Tuning a nanobody against bacterial ClpS

How does a protein grip a surface where oily side chains lie beside acidic ones? Covering the oily groups frees them from water, but covering a charge or a backbone amide costs it the hydrogen bonds that water supplies. That is the problem at this site on ClpS, the adapter protein of the bacterial ATP-dependent Clp protease, where a loop runs alongside helices.

The target sequence is: MNEYHNSLKSKESVKDERQQKLQPPSMYQVILNNDDYTPMEFVVDVLRKFFSYDIERATQLMLDVHYQGKAVCGVYTAEVAETKAAQVNMYAKEYGHPLLCTLEKV

The starting nanobody is: QVQLVESGGGSVQPGESLRLSCQASGRIFSVIVMAWYRQAPGKQRELVARISGFGSTEYGDSAWGRFTISRDNTRNTVYLQMTSLNVEDTAVYYCNGIFAEGGLLSDIQEYWGRGTQVTVSS

Backbone model:
């Protein structure tokens, strides 16, 4: 007859909020993957532009992409890692390059 | 393709100096890194010194403070100036380089020279 509008949810909401505060955030590696057709200078540009590496470190990571098949560009929380991967993939698409940025949970 | 040719090896006495040279030739779009490695009998090949296409240098533990790597960009030549040589420096010294033969990731290639012998003995 009467509908309840609240109260039972508040107990479960408080418990869920406490569990979220006690757990550390999941971390993700942002990874560049090798291909045959992306210009190496474009890879260096991506590393400098989106990951703030200097030219020497960016060049070393570009070599890692080539020789190891992939390189980790950084480790971030899920939201930041997703944003960085999206930015890189959109940038590569804008310039017509097959460079692929992926994520891997740590 | 690229060829690396070492020169300047030989026999010297402890405390003396040598200068090694390595000249790169062939189709070079850019030089990414050049390096000297060495291998003594019964030991693994080890980094002696490395220089990037931008001039930044790195030295292996055995070379630190005694050896200097440098580069002449006009000749695509890298040098290793070795001073205060001792018997433990006796090895074959190899030139190594990573070059771009074009602008793409797939154009990156690594090359090795045949090596030059350095012998330090009294």
């Amino acid at each position: 007859m009467n509908e309840y509008h609240n109260s039972l949810k508040s107990k479960e909401s408080v418990k869920d909020e406490r569990q979220q505060k006690l757990q550390p955030p999941s971390m993700y590696q942002v990874i560049l993957n090798n291909d045959d057709y992306t210009p190496m200078e474009f890879v260096v540009d991506v590393l400098r532009k989106f990951f703030s590496y200097d030219i020497e470190r960016a060049t070393q990571l570009m070599l890692d992409v080539h020789y190891q098949g992939k390189a980790v560009c950084g480790v971030y929380t899920a939201e930041v890692a997703e944003t960085k991967a999206a930015q890189v993939n959109m940038y590569a698409k804008e310039y017509g390059h097959p460079l692929l940025c992926t994520l891997e949970k740590v | 393709q690229v060829q690396l040719v070492e020169s300047g090896g030989g026999s010297v006495q402890p405390g003396e100096s040598l200068r090694l040279s390595c000249q790169a030739s062939g189709r070079i779009f850019s030089v990414i890194v050049m390096a000297w490695y060495r291998q003594a009998p019964g030991k693994q090949r080890e980094l002696v010194a490395r220089i990037s296409g931008f001039g930044s240098t790195e030295y292996g533990d055995s070379a630190w403070g005694r050896f200097t790597i440098s580069r002449d960009n006009t000749r695509n030549t890298v040098y290793l100036q070795m001073t205060s040589l001792n018997v433990e420096d006796t090895a074959v010294y190899y030139c190594n380089g990573i070059f771009a033969e074009g602008g793409l990731l797939s154009d990156i290639q690594e090359y090795w020279g045949r090596g030059t012998q350095v012998t330090v003995s009294s």

Nothing here is measured: every structure and outcome is computed. Residues are numbered sequentially along each chain, not by an antibody scheme. Each step makes one or more swaps in the parent, the best design so far.

At the start, the binder's CDR3 loop lies against the target's Asp35 to Pro39 loop and the neighboring helices. The binder's CDR2 meets target Ile55 and Glu56, and its CDR1 touches target Leu63.

Step 1. May I ask whether Gly103Val, in CDR3, loosens the binder's hold?

Prediction: No, the hold becomes firmer, and the swap is kept. Glycine and valine make the same backbone hydrogen bond to the backbone of target Met40, so the contacts do not explain the gain. Valine may limit the loop's freedom in a useful way.

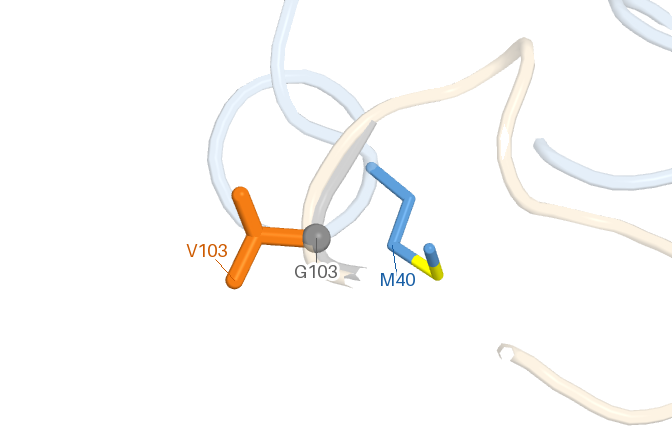
Gly103Val beside target Met40, with the old side chain gray, the new one orange and target residues blue. Dashes in these pictures mark polar contacts in a single prediction; the text goes by what most predictions agree on, which may be fewer bonds.

Step 2. Were the binder to carry Leu105Met in CDR3, how would it fare against the parent?

Prediction: Likely far better, and this becomes the parent. Both residues hydrogen-bond through their backbone to target Thr38 and His66, and both nestle against Met40, Val43 and Met62. Methionine trades packing against target Thr38 for Val65 and His66. Its longer, unbranched chain probably fits this largely hydrophobic pocket better than forked leucine does.

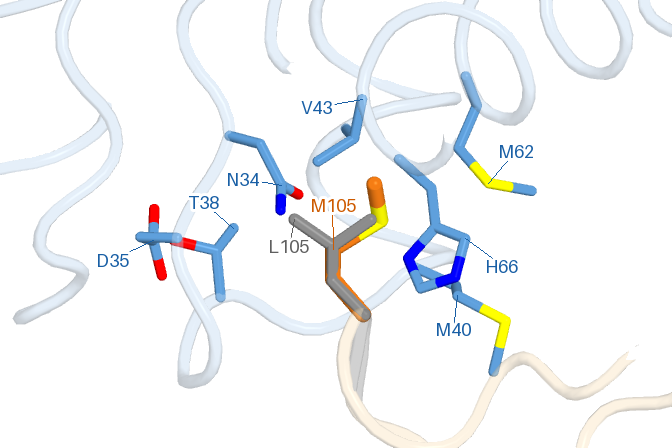
Leu105Met among target residues including Thr38, Met40, Val43, Met62 and His66.

Step 3. Frankly, are Phe54Asp in CDR2 and Ser106Asp in CDR3 bad news together?

Prediction: Yes, binding suffers greatly, and the parent stays. Binder Phe54 rests on target Ile55 and Glu56, which aspartate only grazes, and binder Ser52 loses its hydrogen bond to Glu56. Binder Asp106 keeps a backbone bond to target Asp36, but gives up serine's side-chain bond and brings like charges together. Either swap could be responsible.

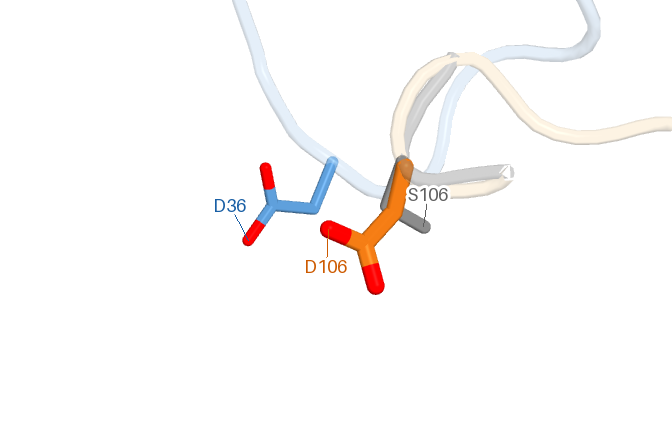
Ser106Asp beside target Asp36.

Step 4. Suppose Ile32Phe is introduced into CDR1. What happens to binding?

Prediction: Probably little change, so the swap is set aside. Isoleucine touches target Leu63, while phenylalanine also reaches Met40, Thr59 and Met62, and binder Phe54 picks up Thr59. However, binder Ser52 and Ser56 let go of target Glu56, and binder Ile98 leaves Leu63. The gains and losses seem to cancel.

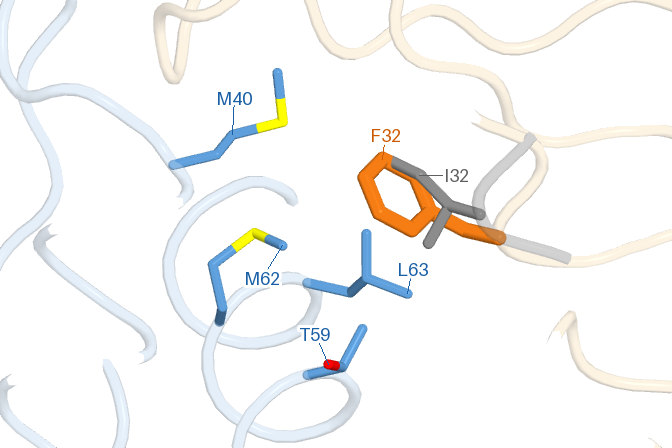
Ile32Phe with target Met40, Thr59, Met62 and Leu63.

Step 5. Is the binder improved by Phe54Gly?

Prediction: It appears not; binding is about the same, and the parent stands. The ring's packing against target Ile55 and Glu56 disappears, leaving glycine in faint contact with Glu56. Apparently the ring contributes little, or glycine's flexibility makes up for its loss.

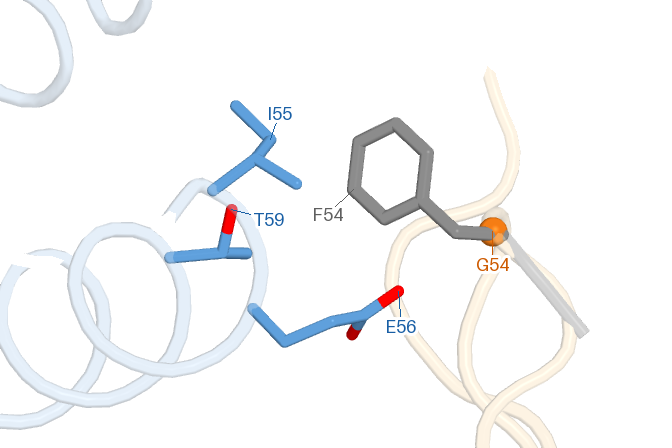
Phe54Gly with target Ile55, Glu56 and Thr59.

Step 6. Does Leu104Gly, in CDR3, reduce how well the binder holds on?

Prediction: Yes, the hold is much reduced, so leucine stays. Leucine lies against Tyr37 and Pro39 in the target's loop, whereas glycine merely skims Asp36, Thr38, Pro39 and Met40. The swap likely removes useful hydrophobic cover, and may also slacken the backbone next to binder Met105.

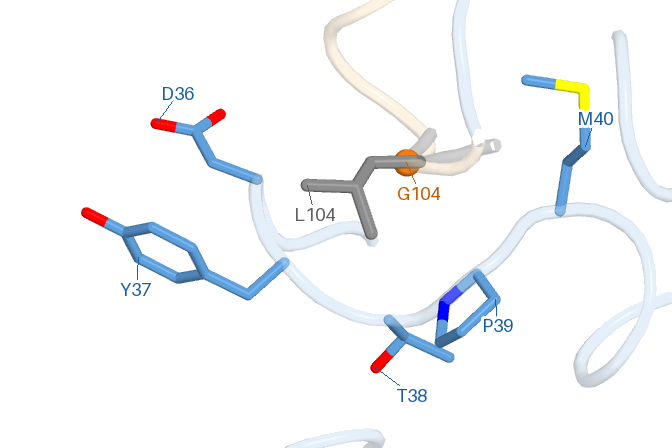
Leu104Gly along target residues Asp36 through Met40.

Step 7. Were the binder to carry Leu104Asn instead, how would it compare with the parent?

Prediction: Likely worse, and the swap is dropped. Asparagine still meets target Tyr37 but loses Pro39. It is close to leucine in size, which suggests that its polar amide is a poor partner for these rings.

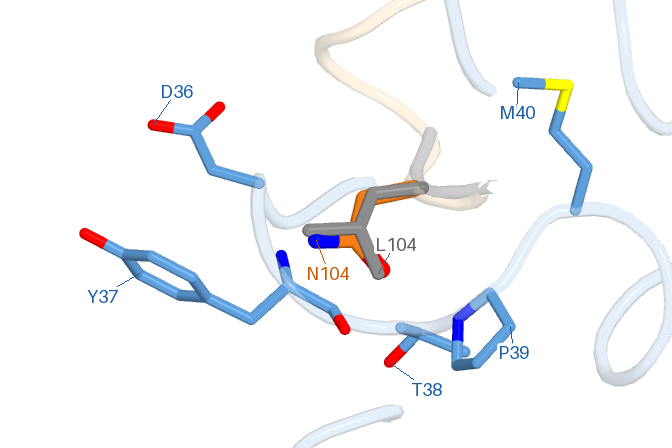
Leu104Asn near target Tyr37, Pro39 and their neighbors.

Step 8. Do Phe29Tyr in CDR1 and Gln109Gly in CDR3 spell trouble for binding?

Prediction: No, binding rises, and both swaps enter the parent. Binder Phe29 has no lasting target contact, while tyrosine just brushes target Glu41. At binder position 109, glutamine and glycine alike graze target Tyr67. Such light contacts do not explain the gain, and this step cannot assign it to either swap.

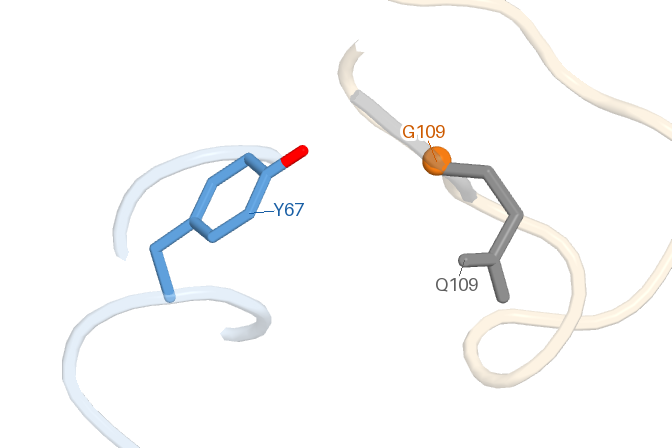
Gln109Gly beside target Tyr67.

Step 9. Suppose the binder takes on Ser106Thr. What becomes of its binding?

Prediction: It probably weakens sharply, and serine is retained. Serine sits against target Asp36 and hydrogen-bonds to its backbone. The threonine variant cannot be placed reliably on the target, so there are no new contacts to read. Its extra methyl group might crowd the loop, but that is conjecture.

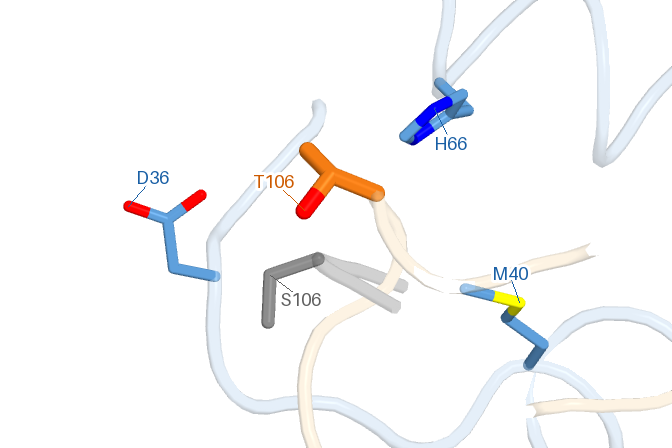
Ser106Thr with target Asp36, Met40 and His66.

Step 10. Is the binder improved by Tyr29Phe, which restores the original residue?

Prediction: It appears not; little changes, and Tyr29 remains. The faint touch on target Glu41 goes, while binder Ser106 gains a backbone bond to target Asp36. Since the tyrosine hydroxyl seems dispensable, Gln109Gly is the likelier source of the gain in step 8, perhaps by letting CDR3 bend more easily.

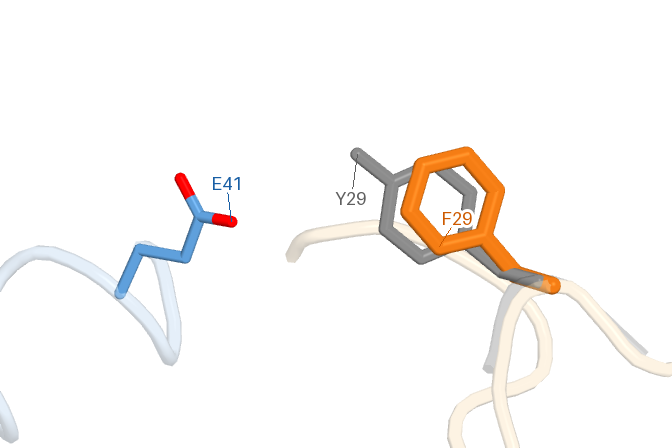
Tyr29Phe beside target Glu41.

Step 11. Might Ser106Asn lessen the binder's hold?

Prediction: Yes, the hold is reduced, and the parent is unchanged. Asparagine stays against target Asp36 and bonds to it backbone to backbone, but serine's side-chain hydrogen bond is gone. Binder Ser56 also slips off target Glu56. A small hydroxyl seems to suit this spot better than a longer amide.

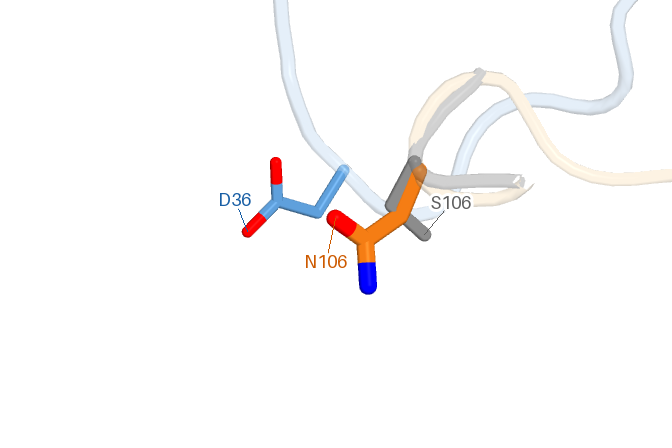
Ser106Asn beside target Asp36.

Step 12. Were CDR3 to carry both Ser106Asp and Gly109Ser, how would the binder fare?

Prediction: Likely worse than the parent, so neither is kept. Aspartate replaces serine's side-chain bond with a backbone one and again sets a negative charge near target Asp36. Binder Ser109 grazes target Tyr67 just as glycine does. Repulsion is a plausible cause, though losing glycine's flexibility could also matter.

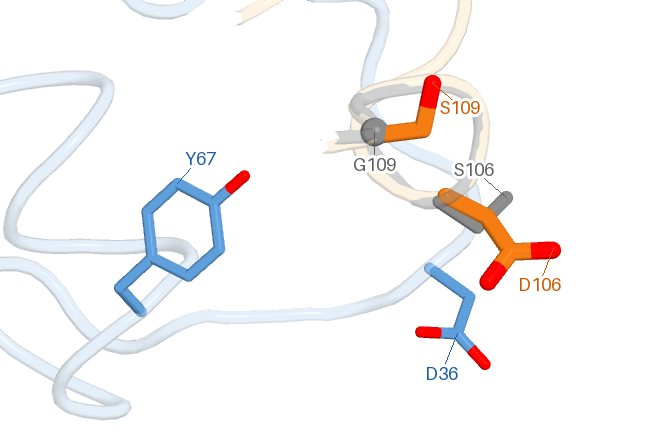
Ser106Asp and Gly109Ser with target Asp36 and Tyr67.

Step 13. Plainly put, are Ile98Leu and Gly102Trp, both in CDR3, bad news?

Prediction: Yes, binding suffers heavily, and both are discarded. Binder Ile98 leans on target Leu63 and Tyr67, whereas leucine scarcely reaches Thr59. Binder Gly102 brushes target Met40, but tryptophan finds no steady partner.

The whole binder shifts. Its Ile32 moves from target Leu63 to Met40 and Met62, and its Ser30 gains a hydrogen bond to target Glu41. Its Ser52 and Phe54 lose target Glu56 and Ile55, respectively. Either altered branching or added bulk could drive the move.

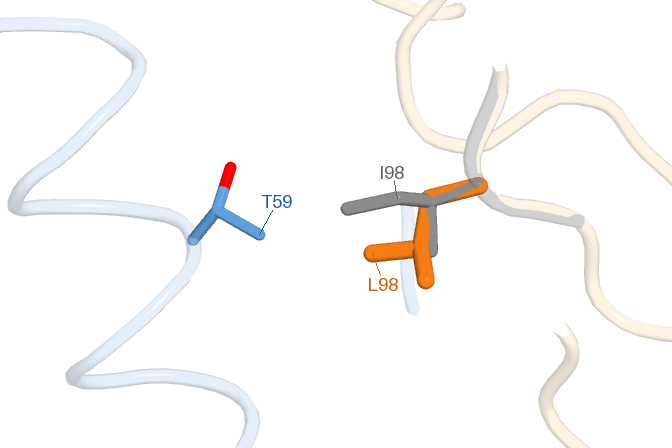
Ile98Leu near target Thr59, with the old binder laid onto the new pose.

Step 14. Suppose Phe54Asp is introduced alone. What happens to binding?

Prediction: It probably weakens a great deal, so phenylalanine stays. Packing against target Ile55 and Glu56 gives way to a negative charge beside Glu56. Binder Ser52 and Ser56 both lose that glutamate, although binder Tyr29 gains contact with target Met40. Because glycine is tolerated here, the charge is a likelier culprit than the missing ring. This swap could by itself account for the loss in step 3.

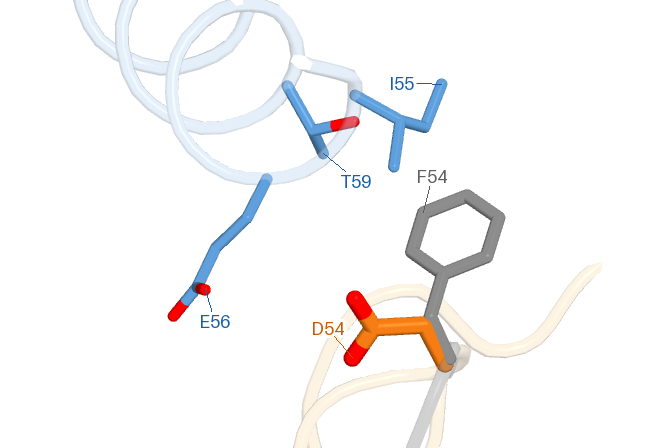
Phe54Asp with target Ile55, Glu56 and Thr59.

Step 15. Is the binder improved by Leu104Val?

Prediction: It appears not; binding holds about level, and leucine remains. Valine keeps target Tyr37 and exchanges Pro39 for Thr38, while binder Ser106 adds a backbone bond to target Asp36. Valine and asparagine both lose Pro39, yet only asparagine does worse, so hydrophobic character seems to matter more than that particular contact.

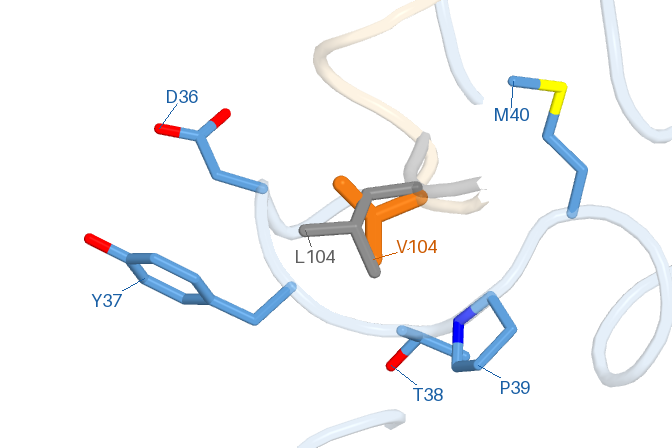
Leu104Val along target residues Asp36 through Met40.

Step 16. May I ask whether Glu110Phe, in CDR3, weakens the hold?

Prediction: No, the hold is essentially unaffected, and the parent stays. Glutamate hardly reaches target Tyr67, while phenylalanine settles against it. Binder Ile108 meanwhile loses contact with target Met62, which may offset the new aromatic packing.

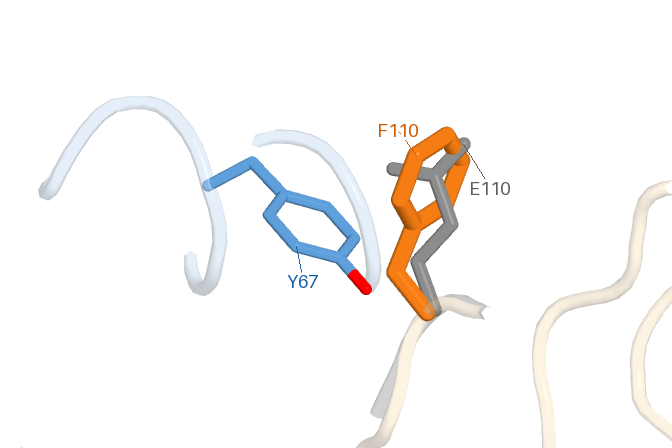
Glu110Phe beside target Tyr67.

The best design overall comes from step 8 and carries Phe29Tyr, Gly103Val, Leu105Met and Gln109Gly. It is predicted to bind far better than the start, with a confidently modelled interface.

Its sequence is: QVQLVESGGGSVQPGESLRLSCQASGRIYSVIVMAWYRQAPGKQRELVARISGFGSTEYGDSAWGRFTISRDNTRNTVYLQMTSLNVEDTAVYYCNGIFAEGVLMSDIGEYWGRGTQVTVSS

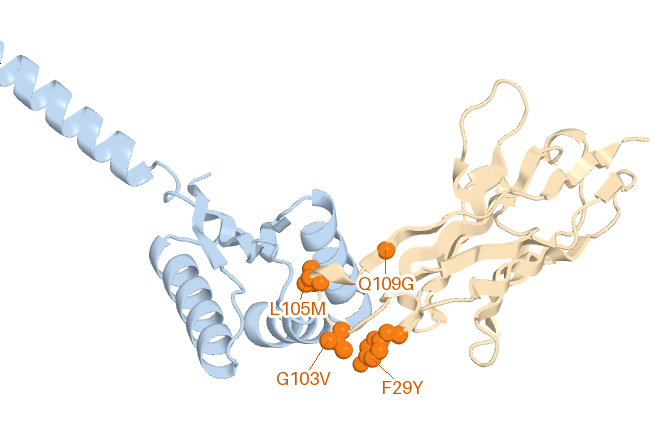
The final complex, with the target pale blue, the binder pale orange and the side chains that differ from the start as orange spheres.

What, then, does ClpS want from a binder? The predictions favor an interface carried by CDR3, with flexible methionine at binder position 105 among target Met40, Val43, Met62, Val65 and His66. On either side, they favor a hydrophobic leucine or valine at 104 against target Tyr37, and serine at 106 bonding to the backbone of target Asp36. Valine at binder position 103 and probably glycine at 109 help, perhaps by shaping the loop. Binder Ile32, Ile98 and Ile108 cover the target helix around Leu63, though their separate contributions are not established.

The predictions disfavor glycine or asparagine at binder position 104 and every larger replacement tried for Ser106. They also disfavor negative charge facing the target's acids, clearly at binder position 54 and possibly at 106. Adding an aromatic ring at binder position 32 or 110 makes new contacts at the expense of others, with no predicted gain.